Refining a nanobody against a zinc ribbon protein

A surface that mixes leucine and proline with acidic side chains poses a chemical problem: a binder has to cover the greasy parts without stranding polar groups away from water. The site considered here, on a zinc ribbon-containing protein from Enterobacterales, had that character. Every structure was computed, and every effect reported came from a prediction model's interface score rather than from experiment.

Target sequence: MDKVAQYYRELLASLSQQLEQGERNIDTLVEDARQRLLATGDLTPAEVENVTRAVRRDLEEFARSYDESRAQDTDSVFTRMIKESLWQELADITDKTQLEWQEVFKDVNHHGVYSSGEVVGLGNLVCERCHHSLAFYTPETLPLCPECGFDQFQRRPFQ

Starting nanobody sequence: QVQLVESGGGLVQTGGSLRLSCAASGRTFSIGIMGWFRQAPGKEREFVSSINWPSGETFYANSVKGRFTISRDNAKNTVYLQMNSLKAEDTAVYYCAAIELLGGGGSPDDVKKYWGQGTQVTVSS

Predicted starting complex, target first:
């Protein structure tokens, strides 16, 4: 596991703990995490920015997908996959604390295009050229499209 | 800056094998993906294979699955393409590509992508 993926997991765990303790301001959560990563000295400022941005985007996807799965009250592919992933703890916290994700992400904009080489920890991404889909449930480097080699993807909701 | 140098191309008979190498130098610590593309005369460059550098996960175009194997040597920052059971349609210039790790989405112009100068592979019947 590379250095970026290791810190992604640690950052997500820290955010989960803060959410469990009642923090709901996404900017505070992200800034605290950013400062902790900088303090380790293990990552460059660019790497820290990359990890924090990735976790924020993926947390938004979790919030959206988890709220949808609860509203539908169905056993989805998403629900089954997160049970075996690092996201299960956050799902447990959401239920235990009755967390309303809309409070955390009040003014969230739609995420744009994703590029190969980014770290993605949660998302259903579709190649912009050939529409091949890749699903992520753990932090991994977004590859070149396995079908056509194109380097741009768009996020699609989990179904 | 990353520089990529391909080697190992040449002339081979149908059914034969070649092994391509691509050595990366420069600021290689930020490489997240390495891979191979190929271009036959008059055709667009097409994807052949790639490897995610941190995990070692590999990907293959359908036209080469089962025949080609990509691998890496982390210590040398080198990727290899083992090409077996070569066919006439595999004739092309093979290009090595490398992509830097990025921490956020953006337009295609934001992708830091590097190309080698290519190595010719010719498969004769």
């Amino acid at each position: 596991m590379d250095k970026v993926a290791q810190y992604y997991r640690e950052l997500l765990a820290s955010l989960s703990q803060q959410l469990e303790q009642g923090e709901r301001n996404i900017d505070t959560l992200v800034e605290d995490a950013r400062q902790r990563l900088l303090a380790t000295g293990d990552l460059t400022p660019a790497e820290v920015e990359n990890v924090t941005r990735a976790v924020r985007r993926d947390l938004e996807e979790f919030a959206r997908s988890y709220d949808e799965s609860r509203a539908q009250d169905t056993d989805s592919v998403f629900t089954r996959m997160i049970k075996e992933s690092l996201w299960q703890e956050l799902a447990d916290i959401t239920d235990k604390t009755q967390l309303e994700w809309q409070e955390v992400f009040k003014d969230v904009n739609h995420h744009g295009v994703y590029s190969s080489g980014e770290v993605v920890g949660l998302g259903n991404l579709v190649c912009e050229r050939c529409h091949h889909s890749l699903a992520f449930y753990t932090p991994e480097t977004l590859p070149l499209c396995p079908e056509c080699g194109f380097d741009q993807f768009q996020r699609r909701p989990f179904q | 800056q990353v520089q990529l140098v391909e080697s190992g191309g040449g002339l081979v008979q149908t059914g034969g094998s070649l092994r391509l190498s691509c050595a990366a130098s420069g600021r290689t610590f930020s490489i997240g993906i390495m891979g191979w593309f190929r271009q036959a005369p008059g055709k667009e460059r097409e994807f052949v294979s790639s490897i995610n550098w941190p995990s070692g996960e590999t990907f293959y175009a359908n036209s080469v699955k089962g025949r080609f194997t990509i691998s890496r040597d982390n210590a040398k920052n080198t990727v290899y393409l083992q090409m077996n059971s070569l066919k006439a349609e595999d004739t092309a210039v093979y290009y090595c590509a490398a992509i830097e790790l990025l921490g956020g989405g953006g337009s295609p112009d934001d992708v830091k992508k590097y190309w080698g100068q290519g190595t010719q592979v010719t498969v004769s019947s």

Residues are numbered sequentially along each chain, not by an antibody scheme. Each candidate carried one change to the nanobody and was compared with the baseline, the best design up to that point.

The first candidate had leucine in place of Ile33, in CDR1, and predicted affinity decreased sharply. Isoleucine had packed against the target's Ser116, Thr141, Pro143 and Leu144, whereas the leucine variant could not be placed with confidence. The two side chains differ only in where they branch, so shape probably mattered as well as hydrophobicity.

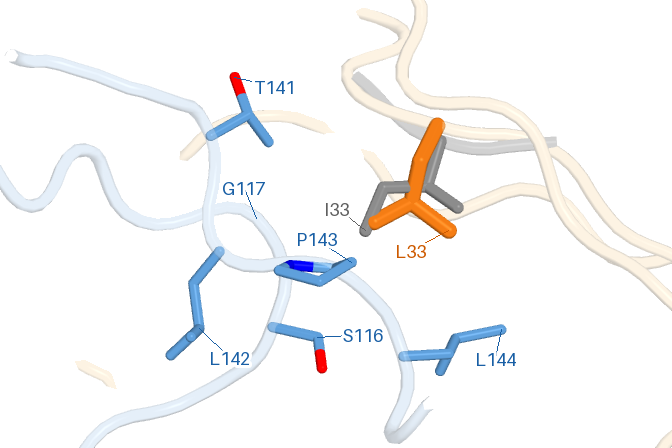
Leucine in place of Ile33, laid onto the earlier pose near target Ser116, Thr141, Pro143 and Leu144, with the old side chain gray, the new one orange and target residues blue. Each close-up shows one of several predicted models, with close polar atoms joined by dashes; the discussion ignores those that don't recur across predictions.

Threonine in place of Ile99, in CDR3, was predicted to impair binding severely. Isoleucine had rested against the target's Ser116 and Leu144, and no reliable complex emerged without it. Threonine keeps the branching but is shorter and carries a hydroxyl, plausibly a poor neighbor for a leucine.

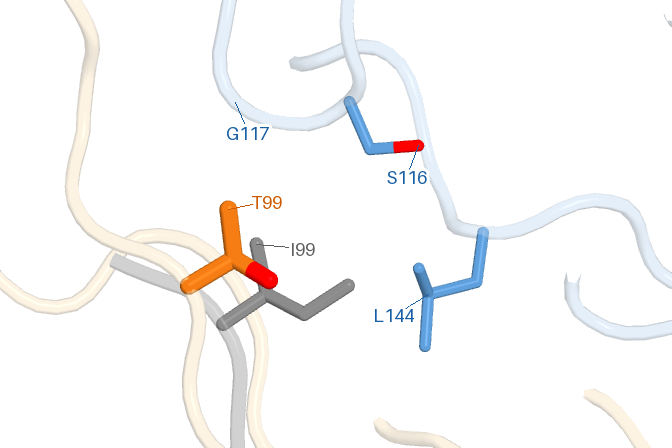
Threonine in place of Ile99, with target Ser116, Gly117 and Leu144.

With tyrosine in place of Asn52, in CDR2, the candidate was far inferior by the score. Asparagine had hydrogen-bonded to the backbone of the target's Thr141 and packed on Pro143. The variant's binding position was uncertain, but a large ring would be unlikely to reproduce a short amide's reach to the backbone.

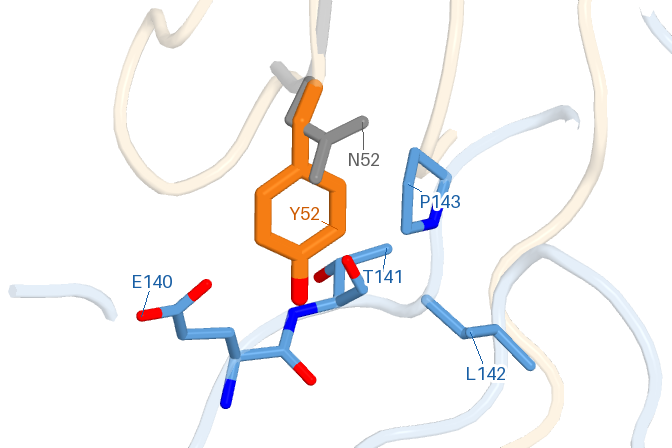
Tyrosine in place of Asn52, laid onto the earlier pose beside target Glu140 through Pro143.

Aspartate in place of Gly104, in CDR3, was predicted to be harmless, scoring about the same as the baseline. Glycine had only grazed the target's Asn50, Arg53 and Glu118, and aspartate made no consistent contact. The added charge apparently found no lasting partner, and glycine was retained.

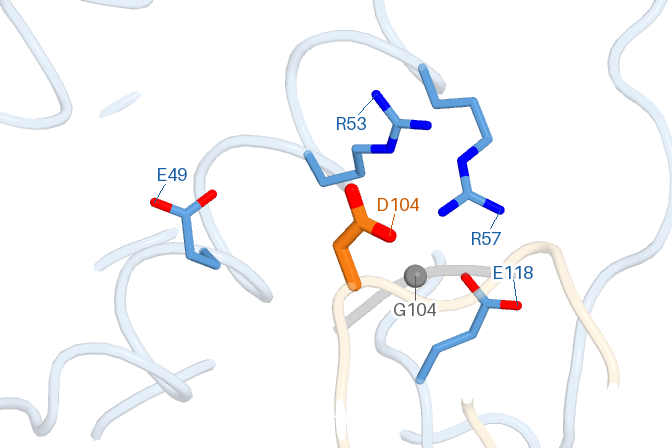
Aspartate in place of Gly104, with target Glu49, Arg53, Arg57 and Glu118.

Aspartate in place of Ser50, in CDR2, brought a steep decrease in predicted affinity. Serine had just brushed the target's Leu144, and the variant yielded no trustworthy pose. A larger, charged group may have been hard to accommodate beside that hydrophobic side chain.

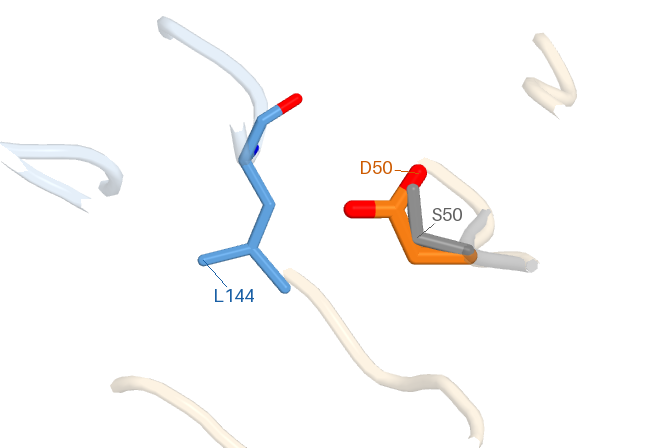
Aspartate in place of Ser50, laid onto the earlier pose next to target Leu144.

Alanine in place of Gly32, in CDR1, was predicted to improve binding. Glycine had lightly touched the target's Thr141, while alanine lightly touched Gly117 instead. Such faint contacts did not explain the gain, although a methyl group restricts the backbone and might have steadied the loop beside the nanobody's Ile33. This candidate became the baseline.

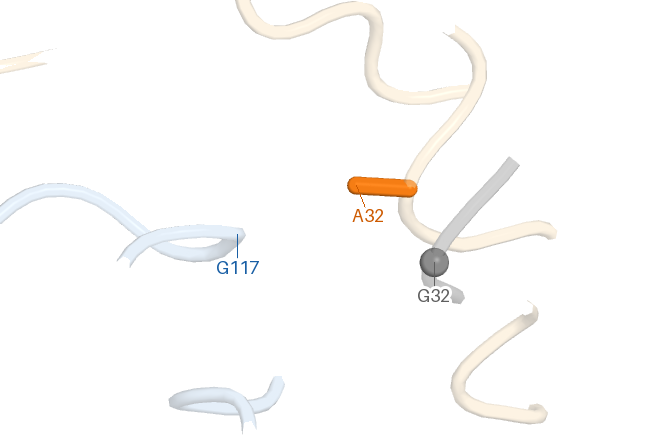
Alanine in place of Gly32, with target Gly117.

On that background, glycine in place of Pro108, in CDR3, increased predicted affinity. Proline had been skimming the target's Ser115 and Gln152, and glycine had no regular contact. Elsewhere, the nanobody's Ala32 and Ile33 gained packing on target Gly117, and Ile33 also on Thr141. CDR3 meanwhile lost the packing of Ile99 on Leu144 and of Leu101 on Glu118, along with a backbone hydrogen bond from Gly104 to Arg53. Removing proline's rigid ring may have let CDR1 settle closer. The baseline now carried Ala32 and Gly108.

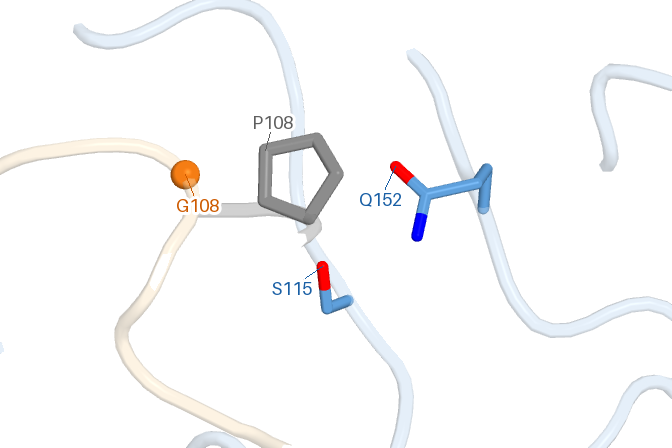
Glycine in place of Pro108, with target Ser115 and Gln152.

Asparagine in place of Ser50, in CDR2, was predicted to be very harmful. Where serine had scarcely reached the target's Leu144, asparagine packed on it and hydrogen-bonded to its backbone, but the nanobody's Asn52 lost its packing on Pro143. Since this neutral residue fared badly just as aspartate had, size seemed a likelier shared cause than charge.

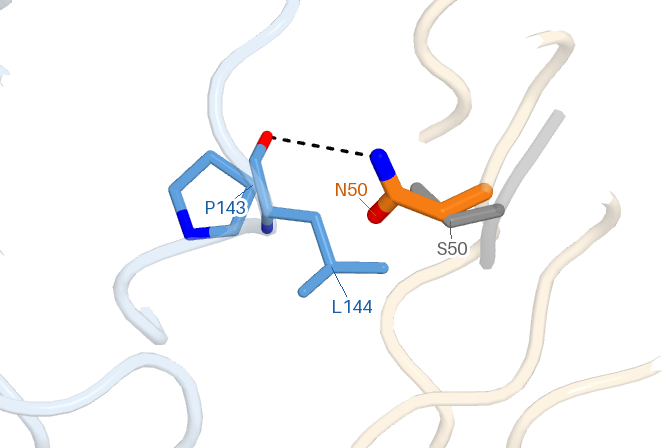
Asparagine in place of Ser50, with target Pro143 and Leu144.

For histidine in place of Lys113, in CDR3, predicted affinity fell a long way. Lysine had formed a salt bridge with the target's Asp151, and the model found no convincing arrangement for the variant. Histidine is shorter and mostly uncharged at neutral pH, so it probably could not sustain that pairing.

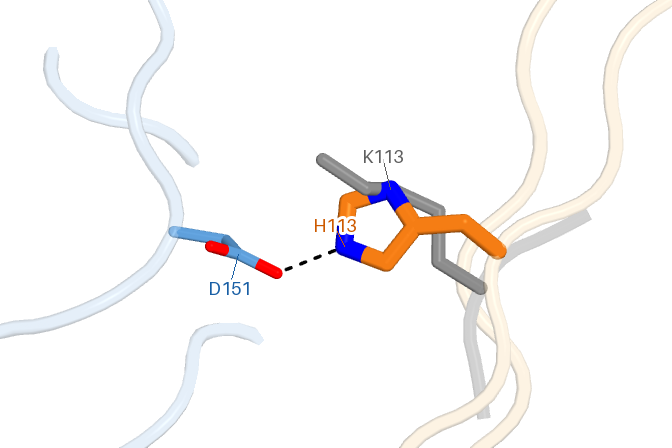
Histidine in place of Lys113, with target Asp151.

Histidine in place of Ile99, in CDR3, was inferior by the score. In this baseline, isoleucine only grazed the target's Ser116, Gly117 and Leu144. Histidine packed on Leu144 and Asp151 and hydrogen-bonded to the latter, while the nanobody's Ser50, Leu101 and Val111 gained packing on Leu144, Glu118 and Ser115, respectively. The extra contacts did not account for the decrease. Together with the threonine result, it suggested that this position preferred a nonpolar side chain.

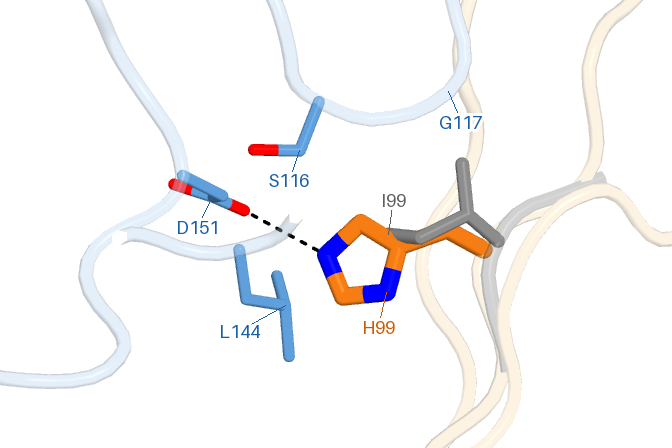
Histidine in place of Ile99, with target Ser116, Gly117, Leu144 and Asp151.

Arginine in place of Asn52, in CDR2, was predicted to impair binding greatly. Asparagine had hydrogen-bonded to the backbone of the target's Thr141 while packing on Thr141 and Pro143, and the arginine variant could not be docked reliably. Arginine is rich in hydrogen-bond donors but, like tyrosine, was probably too large for this spot.

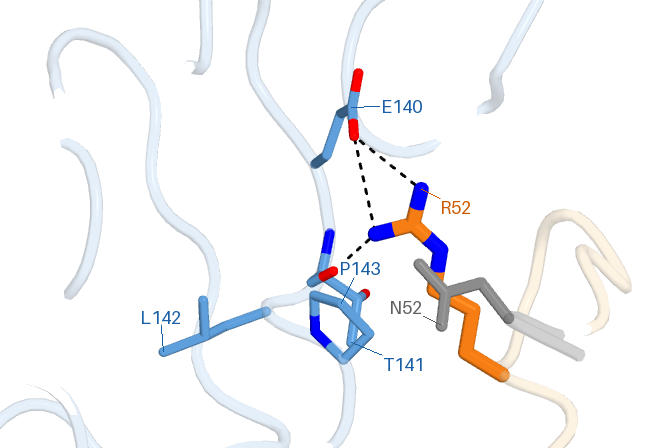
Arginine in place of Asn52, with target Glu140 through Pro143.

When the change was threonine in place of Ser55, in CDR2, predicted affinity decreased. Serine's marginal contact with the target's Asp2 disappeared, though the nanobody's Ile99 regained packing on Leu144. These small shifts offered no clear explanation, but branching close to the backbone may have strained the loop.

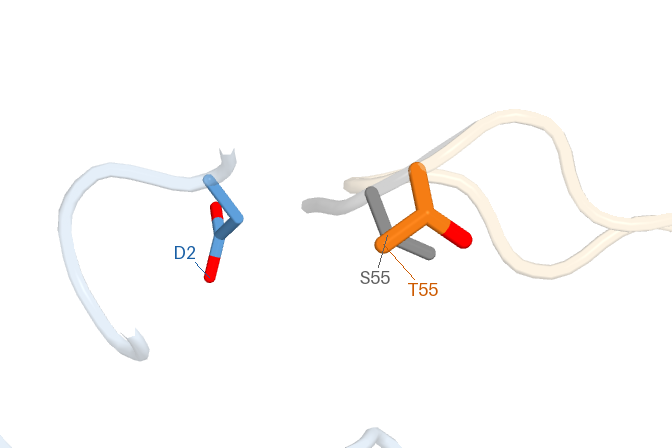
Threonine in place of Ser55, with target Asp2.

Phenylalanine in place of Leu102, in CDR3, was predicted to be harmful. Leucine was by now only brushing the target's Ala46, whereas the ring packed on Ala46 and Asn50 in a helix. The nanobody's Ile99 and Val111 also gained packing on Leu144 and Ser115, respectively. Added contact again failed to help, perhaps because an aromatic ring suited this largely polar helical surface poorly.

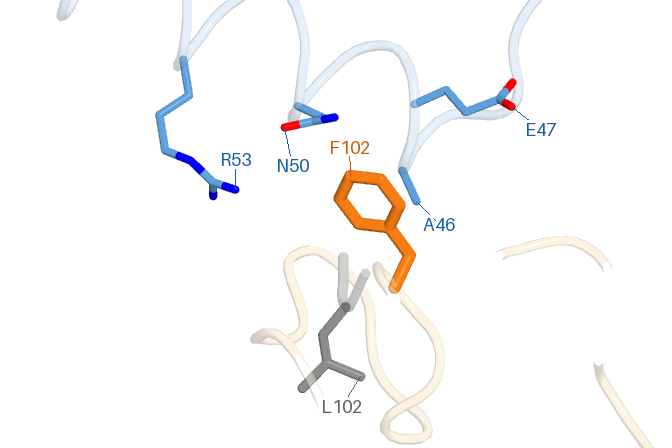
Phenylalanine in place of Leu102, with target Ala46, Glu47, Asn50 and Arg53.

Lysine in place of Leu102, at the same CDR3 position, was superior by the score. Like leucine, it made only glancing contact with the target's Ala46, so direct contacts left the gain unexplained. A flexible, positive side chain may have suited the water-exposed surroundings of the target's Glu47 and Glu49, although it formed no salt bridge in the model. Lys102 joined Ala32 and Gly108 in the baseline.

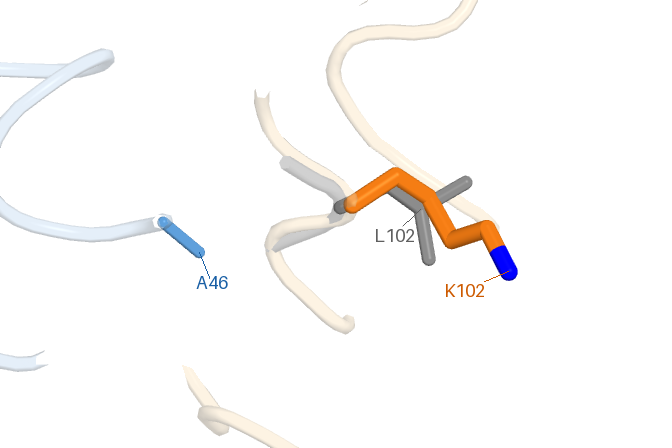
Lysine in place of Leu102, with target Ala46.

Histidine in place of Ile33, in CDR1, caused a large drop in predicted affinity. Isoleucine had packed against the target's Ser116, Gly117, Thr141, Pro143 and Leu144, and the variant had no dependable pose. As with leucine, the likely problem was a different shape at a closely fitted position, here compounded by polarity.

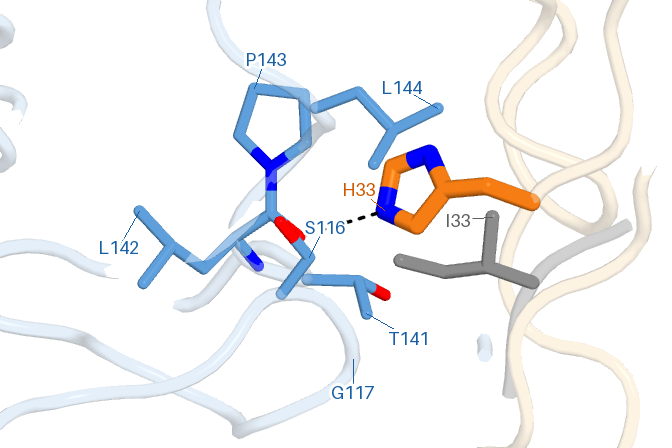
Histidine in place of Ile33, with target Ser116, Gly117 and Thr141 through Leu144.

The best design overall combined Ala32, Lys102 and Gly108. It was far superior to the starting nanobody by the score, although its predicted interface carried only moderate confidence.

Final nanobody sequence: QVQLVESGGGLVQTGGSLRLSCAASGRTFSIAIMGWFRQAPGKEREFVSSINWPSGETFYANSVKGRFTISRDNAKNTVYLQMNSLKAEDTAVYYCAAIELKGGGGSGDDVKKYWGQGTQVTVSS

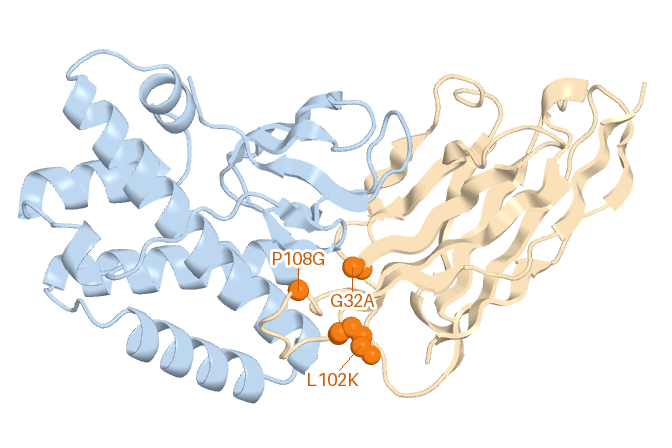
The final complex, with the target pale blue, the nanobody pale orange and side chains that differ from the start as orange spheres.

For this target, the predictions favored a closely fitted hydrophobic cover over the stretch from Thr141 to Gly149. The nanobody supplied it through Ile33 and the aromatic rings of Phe37, Phe47 and Phe59, though those rings were never varied. Around that core, the predictions favored a small serine at 50, a nonpolar isoleucine at 99, Asn52 to hydrogen-bond with the target's Thr141 backbone, and Lys113 to pair with its Asp151. The final model also showed untested contacts from the nanobody's Ser30, Leu101 and Asp110 to the target's Thr44, Glu47 and Arg53, respectively.

At lightly contacting loop positions, the predictions favored alanine at 32, serine at 55, lysine at 102 and glycine at 108. They argued against reshaping Ile33, enlarging residues 50 or 52, making 99 polar, placing an aromatic ring at 102 or giving up the Lys113 salt bridge, and against assuming that more contacts make a better design.